Target, a DUF910 domain-containing protein from an unclassified Lactobacillus: MFDVDKIKHYYNVLDLLKEFNIYIHLGSRLDDLELTEVELNRLYRAKLIDKKIYVRAMTIVEGEVRKEKGNE

Starting antibody Fv: VH: QVQLVQSGGEVKKPGASVKVSCKASGYTITKYATSWVRQAPGQGLEWMGWISPDLDLSKYAQKVQGRVSMTIDTHTSTANMELRSLRSDDTAVYYCAKDEFDDDDPEYFTGMGVWGQGTTVTVSS VL: DVVMTQSPLSLPVTLGQPASISCRSSQSLQKFDFPAYLSWFQQRPGQSPRRLIYKASNRASGVPDRFSGSGSGTDFTLKISRVEAEDVGVYYCMQSLLGLYTFGGGTKVEIK

This is the structural model for those sequences.
Amino acid sequence: MFDVDKIKHYYNVLDLLKEFNIYIHLGSRLDDLELTEVELNRLYRAKLIDKKIYVRAMTIVEGEVRKEKGNE
Amino acid sequence: QVQLVQSGGEVKKPGASVKVSCKASGYTITKYATSWVRQAPGQGLEWMGWISPDLDLSKYAQKVQGRVSMTIDTHTSTANMELRSLRSDDTAVYYCAKDEFDDDDPEYFTGMGVWGQGTTVTVSS
Amino acid sequence: DVVMTQSPLSLPVTLGQPASISCRSSQSLQKFDFPAYLSWFQQRPGQSPRRLIYKASNRASGVPDRFSGSGSGTDFTLKISRVEAEDVGVYYCMQSLLGLYTFGGGTKVEIK
Repeated sequence: MFDVDKIKHYYNVLDLLKEFNIYIHLGSRLDDLELTEVELNRLYRAKLIDKKIYVRAMTIVEGEVRKEKGNE
Repeated sequence: QVQLVQSGGEVKKPGASVKVSCKASGYTITKYATSWVRQAPGQGLEWMGWISPDLDLSKYAQKVQGRVSMTIDTHTSTANMELRSLRSDDTAVYYCAKDEFDDDDPEYFTGMGVWGQGTTVTVSS
Repeated sequence: DVVMTQSPLSLPVTLGQPASISCRSSQSLQKFDFPAYLSWFQQRPGQSPRRLIYKASNRASGVPDRFSGSGSGTDFTLKISRVEAEDVGVYYCMQSLLGLYTFGGGTKVEIK
């Protein structure tokens, strides 16, 4: 299982998605972040990641989304 | 029975700190988040934050971020909230609450199902 | 930073009649196809708050069936089908999307 304690930054969330052959590259930061949320949700609903991992990863991504919207 | 019993009221000076305790019984405190909510006299409810030992996460409301610390003492089944650098507008009743946690809930928690009796904190010069 | 707006601020009601309280959020409380993350609380005079409704429409354990919640997206309603004397108090909606909670300003229900 992926170690929840190693998920601290957005690149760690991208690494988590890579374990499931999911690669995020839409061409804008905000689009990438939003797709990341969608893919994390799909993994969680399919029971491929547990709630601890899901909540940790989504908290990180949500923080990045707020940063992007604050730069606008 | 699931129950939260809070520490007694306190009177503090501006600039001081206060620690409010919340003793849980009837459930394993580490299995659920504990939320803290305050209510200034004549005002509405204001969420301050929660701590979840099971998720190894805490979240604090932005208004109190930097001044608040939330901890769980598993030995005594007690949640503690400390608010530092007190101001007169911190005068309020402080509540702890057991936040519901369900493995089928895809977000975090569904709200605060059991509440403590409240602790009055008065900040005056 | 979700803003929750309740209306009315004060709701005088007649015993036995229905009552309705509105809550609006500044952004959708639903992500994907999940239920809306909105709860309703009741605070009777001198008491701690009590949860009535979670996920917009689910009654909490022990809550009478005269209380019902509805709504989705940004618009939510709490209804009391027949108001009783013990229903006096202040009612709050609360959003809990992604663990950052925001209460509405409250609606005071009183018997006229």

The site is helical and rich in charged residues. Initially, the heavy chain (HC) meets the target's Tyr44, Lys51, Lys52 and Val55, while the light chain (LC) meets Glu37, Val38, Asn41, Arg45 and Glu62. Numbering is sequential along each chain, and residues without an HC or LC label belong to the target. All structures and outcomes here come from computer predictions, with nothing measured in a laboratory.

## Variant 1

Q: What happens with LC Phe32 to Leu and LC Asp33 to Trp, in CDR-L1?

A: The variant underperforms the starting design in silico. LC Phe32 normally rests against Glu37, Val38 and Asn41, and LC Asp33 forms a salt bridge with Arg45. The new pose is uncertain, but losing either the ring or the charge could be responsible.

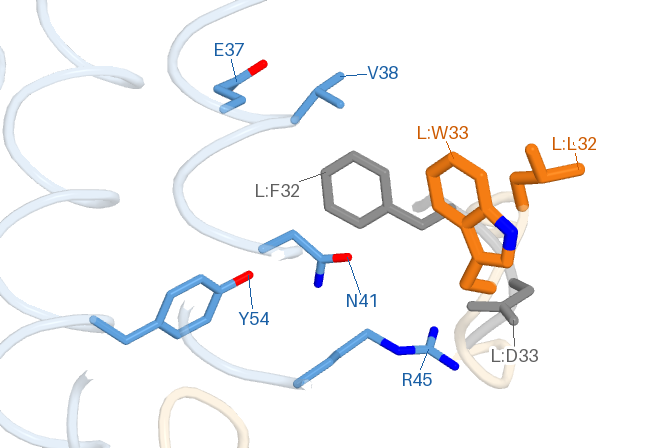
LC Phe32 to Leu and LC Asp33 to Trp, overlaid on the earlier pose near Glu37, Val38, Asn41 and Arg45, with old side chains gray, new ones orange and target residues blue. These views use one predicted model apiece and draw its polar contacts as dashes; the text goes by what most predictions agree on, which may be fewer bonds.

## Variant 2

Q: How do HC Asp102 to Glu and HC Asp103 to Asn fare in CDR-H3?

A: Together they underperform in silico. In the working design, the best so far, HC Asp102 makes a backbone hydrogen bond to Lys51 and HC Asp103 grazes Tyr44. No reliable pose emerges to explain the decline.

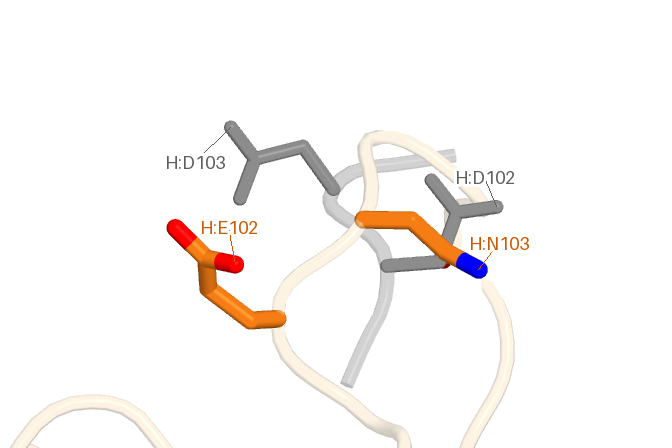
HC Asp102 to Glu and HC Asp103 to Asn, overlaid on the earlier pose.

## Variant 3

Q: What about HC Asp103 to Gly alone?

A: Computed performance is about level, and the working design stays. The aspartate only brushes Tyr44, so it may contribute little, though the glycine variant cannot be placed confidently.

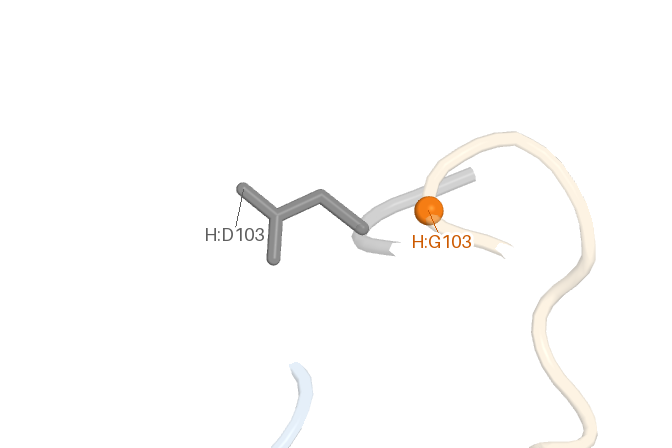
HC Asp103 to Gly, with no target residue close enough to draw.

## Variant 4

Q: What does LC Leu98 to Glu do in CDR-L3?

A: It outperforms by a wide margin in silico and becomes the working design. Like the leucine, the glutamate lies against Glu62, but it adds a salt bridge to Arg66. HC Lys59 also gains packing and a hydrogen bond with Thr59. These gains apparently outweigh the repulsion expected from placing LC Glu98 near Glu37 and Glu62, and HC Glu107 near Glu62.

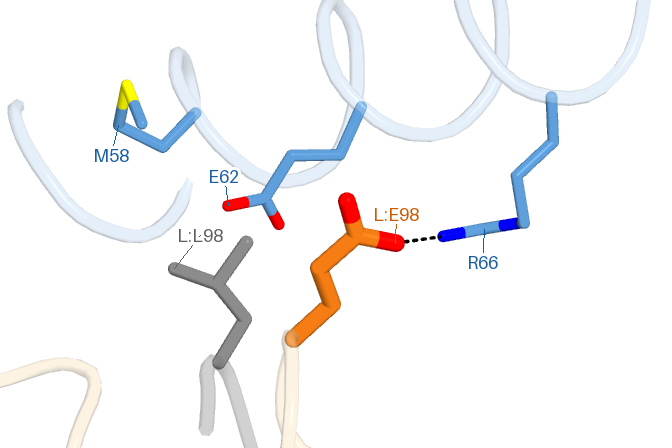
LC Leu98 to Glu beside Met58, Glu62 and Arg66.

## Variant 5

Q: What follows from HC Leu55 to Glu, in CDR-H2, with LC Lys31 to Arg?

A: The pair underperforms severely in silico, with no dependable pose. HC Leu55 ordinarily packs against Lys51 and Val55, while LC Lys31 bridges Glu37 and Glu62. Glutamate may suit that greasy contact poorly, or arginine may fit badly between the acids.

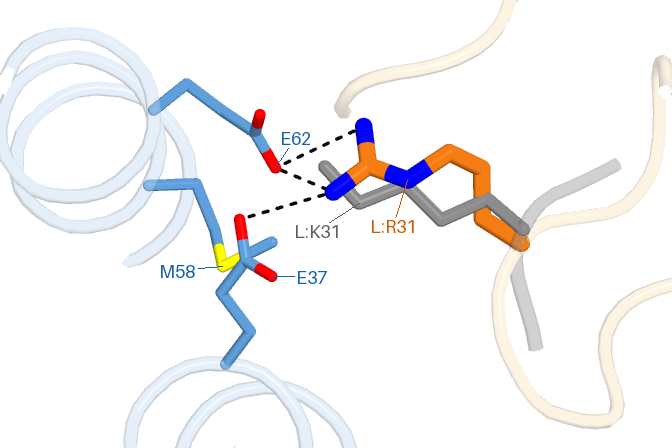
LC Lys31 to Arg near Glu37, Met58 and Glu62.

## Variant 6

Q: And HC Asp56 to Pro with HC Leu57 to Phe?

A: In silico, this variant underperforms heavily. The working design has a backbone hydrogen bond from HC Asp56 to Arg56, with HC Leu57 just reaching Val55 and Thr59. Proline could distort the loop or phenylalanine could crowd it, but the pose is too doubtful to tell.

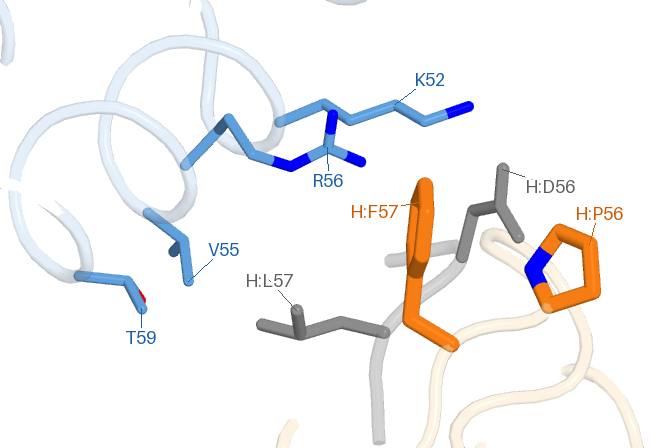
HC Asp56 to Pro and HC Leu57 to Phe, overlaid on the earlier pose by Lys52, Val55, Arg56 and Thr59.

## Variant 7

Q: How does HC Leu55 to Phe combine with LC Glu98 to Ile?

A: The combination greatly underperforms in silico, and its placement is unresolved. Isoleucine cannot keep the salt bridge to Arg66, which might suffice as an explanation. The ring may also be too bulky for the leucine's place against Lys51 and Val55.

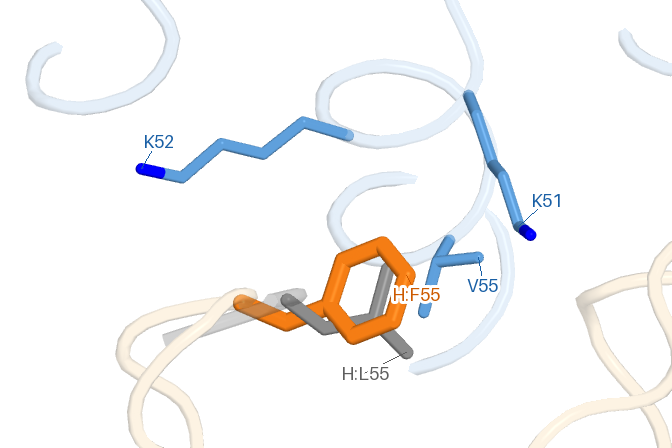
HC Leu55 to Phe beside Lys51, Lys52 and Val55.

## Variant 8

Q: What comes of HC Asp103 to Pro and HC Asp104 to Asn?

A: They underperform by a large margin in silico. Both aspartates only skim Tyr44. HC Pro103 gains a backbone hydrogen bond to it, while HC Asn104 remains peripheral. Elsewhere, HC Asp54 loses a salt bridge to Lys51, and HC Lys59 its hydrogen bond to Thr59. Reshaping this loop may therefore unsettle CDR-H2.

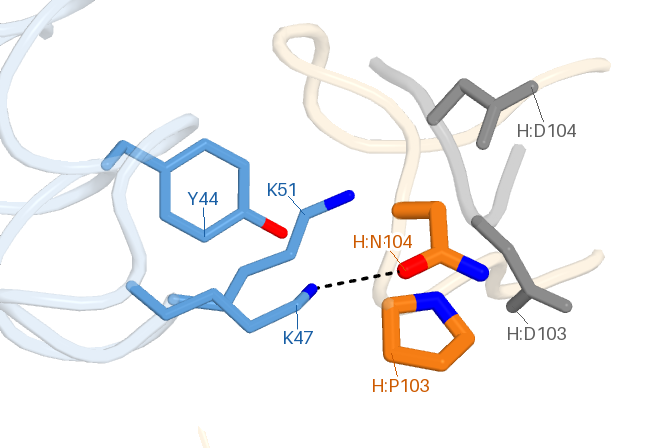
HC Asp103 to Pro and HC Asp104 to Asn near Tyr44, Lys47 and Lys51.

## Variant 9

Q: What is the effect of HC Phe101 to Gly with LC Phe34 to Tyr?

A: This pair outperforms in silico, and both replacements carry forward. Neither residue at HC 101 touches the target consistently. LC Tyr34 keeps the phenylalanine's packing on Arg45 and adds packing and a hydrogen bond with Asn41. Its hydroxyl is a plausible contributor, although the glycine may also help.

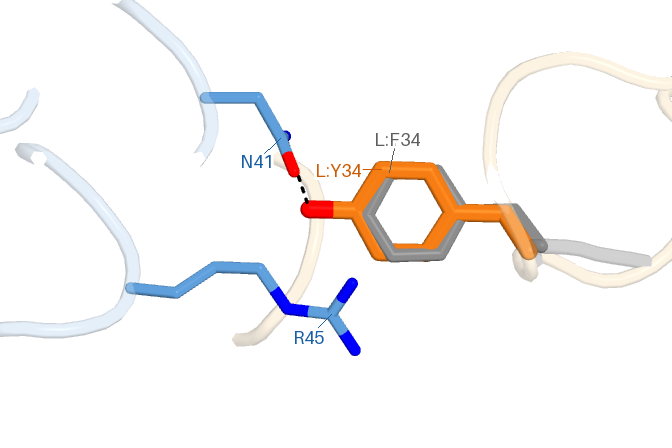
LC Phe34 to Tyr beside Asn41 and Arg45.

## Variant 10

Q: Where do LC Tyr34 to Asp and LC Leu100 to Met lead?

A: The result underperforms sharply in silico. LC Asp34 still hydrogen-bonds to Asn41 and gains a salt bridge with Arg45, but the ring's packing on both disappears. LC Met100 loses the leucine's contact with Arg66, and the pose shifts. The new charge pair seemingly cannot repay the combined losses.

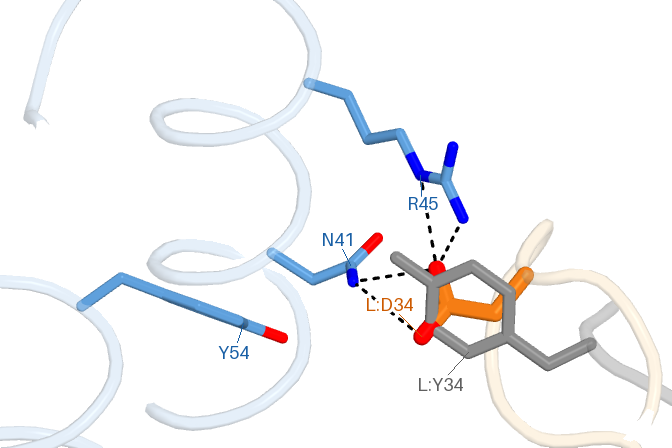
LC Tyr34 to Asp near Asn41, Arg45 and Tyr54.

## Variant 11

Q: How about HC Leu55 to Val with HC Glu107 to Pro?

A: The variant outperforms in silico and takes over as the working design. HC Val55 retains packing on Lys51 and Val55 and adds Lys52. HC Glu107 lies against Met58, near the like charge of Glu62, whereas the proline nestles against Tyr44, Tyr54 and Val55. HC Glu100 gains a salt bridge to Lys51, though HC Pro106 loses its packing. Closer fit and less repulsion could both contribute.

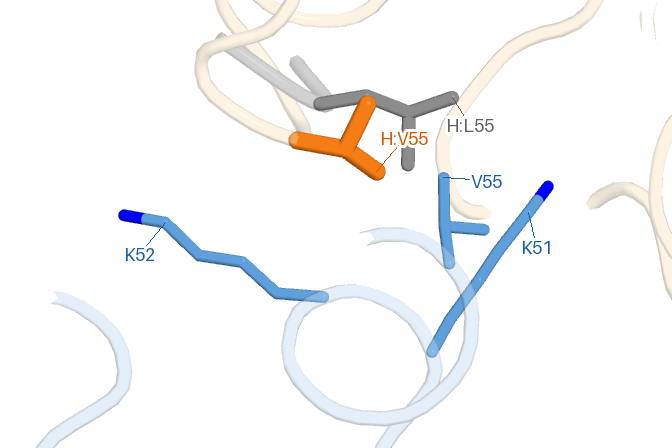
HC Leu55 to Val against Lys51, Lys52 and Val55.

## Variant 12

Q: What happens with HC Asp54 to Gly and LC Leu100 to Arg?

A: The variant roughly ties in silico and is not kept. Aspartate and glycine alike scarcely reach Lys52. The leucine only grazes Arg66, and the arginine brings a like charge near it. Both positions appear marginal at this stage.

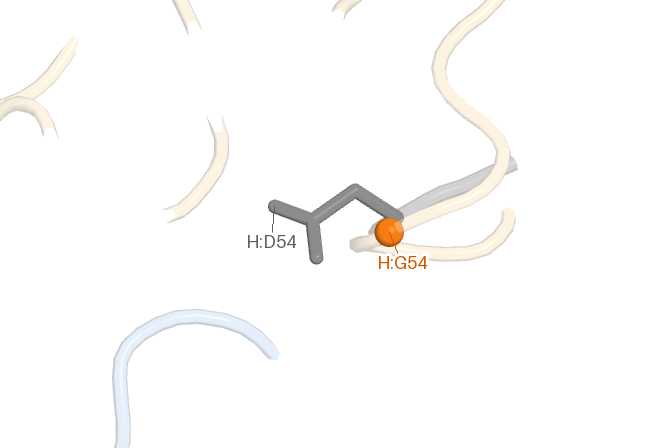
HC Asp54 to Gly, with no target residue close enough to draw.

## Variant 13

Q: What does HC Gly101 to Trp do?

A: Little changes in silico, so the glycine stays. Its backbone now hydrogen-bonds to Lys51, which tryptophan merely brushes. HC Glu100 also loses its salt bridge, and LC Phe32 its contact with Met58. The contacts do not explain why these losses cost so little.

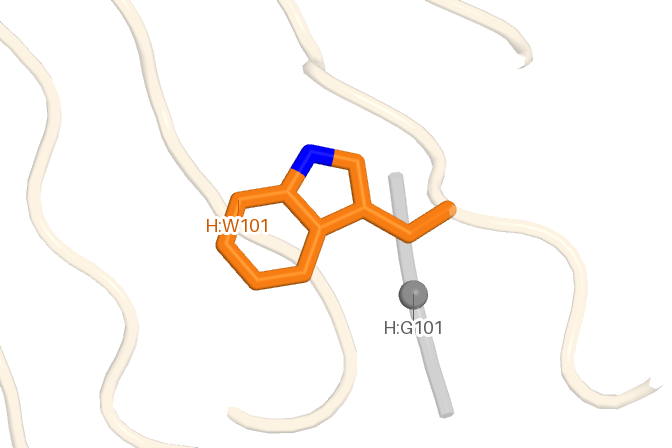
HC Gly101 to Trp, with the earlier binder overlaid on the new pose.

## Variant 14

Q: How does HC Val55 to Pro fare?

A: It underperforms drastically in silico. Proline keeps the packing on Lys52 and Val55 but loses Lys51. HC Lys59 lets go of Thr59 and approaches the like charge of Arg66, although HC Asp54 gains a salt bridge to Lys52. Proline's constrained backbone probably misaligns CDR-H2.

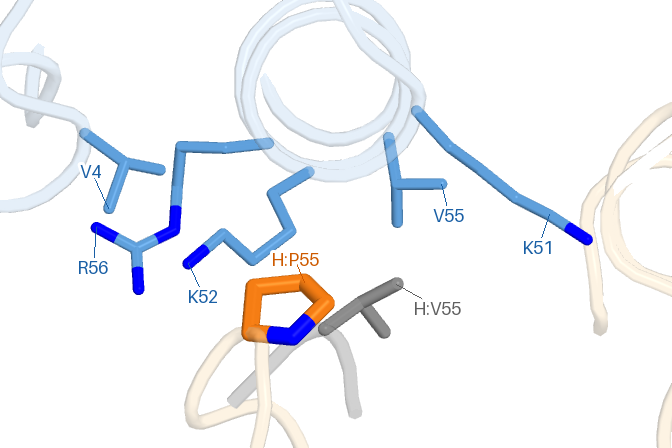
HC Val55 to Pro near Lys51, Lys52, Val55 and Arg56.

## Variant 15

Q: What results from HC Pro107 to Val with LC Phe32 to Ile?

A: In silico, the pair underperforms by a long way. HC Val107 keeps Val55 but loses Tyr44 and Tyr54. LC Ile32 keeps Val38 but loses Glu37, Asn41 and Met58. The pose moves, breaking hydrogen bonds to Arg56 and Thr59. Both rings seem to cover surface that these branched replacements miss.

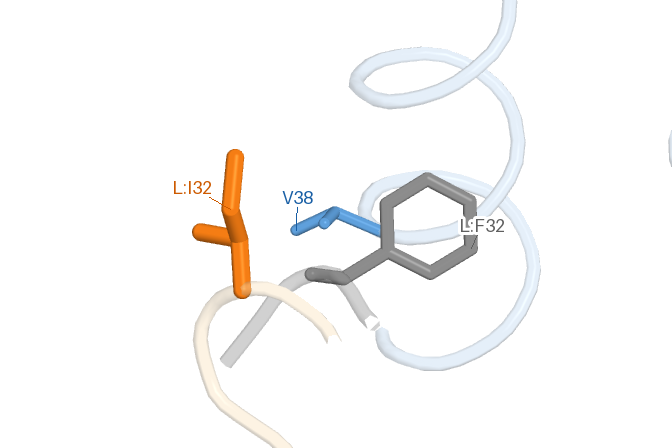
LC Phe32 to Ile beside Val38, with the earlier binder overlaid on the new pose.

## The resulting design

Variant 11 is the best overall and far outperforms the start in silico, with a confidently predicted interface. It carries HC Leu55 to Val, HC Phe101 to Gly, HC Glu107 to Pro, LC Phe34 to Tyr and LC Leu98 to Glu.

Final sequence: VH: QVQLVQSGGEVKKPGASVKVSCKASGYTITKYATSWVRQAPGQGLEWMGWISPDVDLSKYAQKVQGRVSMTIDTHTSTANMELRSLRSDDTAVYYCAKDEGDDDDPPYFTGMGVWGQGTTVTVSS VL: DVVMTQSPLSLPVTLGQPASISCRSSQSLQKFDYPAYLSWFQQRPGQSPRRLIYKASNRASGVPDRFSGSGSGTDFTLKISRVEAEDVGVYYCMQSLEGLYTFGGGTKVEIK

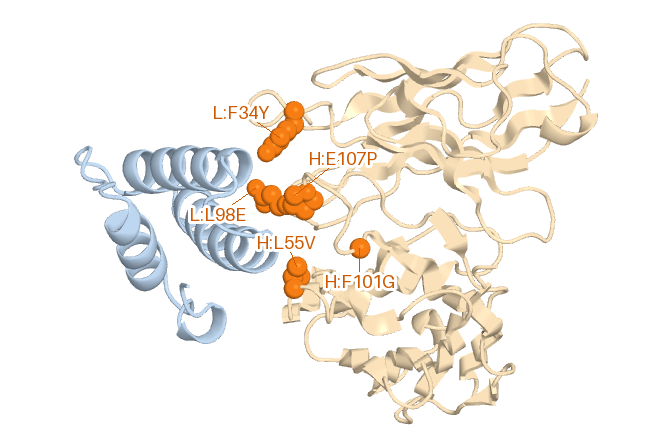
The final complex, with the target pale blue, the binder pale orange and side chains that differ from the start as orange spheres.

## What the target wants

The predictions most clearly favor an acid at LC 98, facing Arg66. With less certain individual credit, they favor lysine at LC 31 between Glu37 and Glu62, phenylalanine at LC 32 over Val38, and tyrosine at LC 34 against Asn41 and Arg45.

On the heavy chain, they favor a compact aliphatic residue at HC 55 and proline at HC 107 against Tyr44 and Tyr54, with HC Asp56 and HC Lys59 holding Arg56 and Thr59. HC 54 and HC 101 look more permissive.

They disfavor proline at HC 55 and, more tentatively, prolines at HC 56 or HC 103 and removal of the CDR-L1 rings. A new hydrogen bond or salt bridge is no guarantee of tighter predicted binding when surrounding contacts are lost.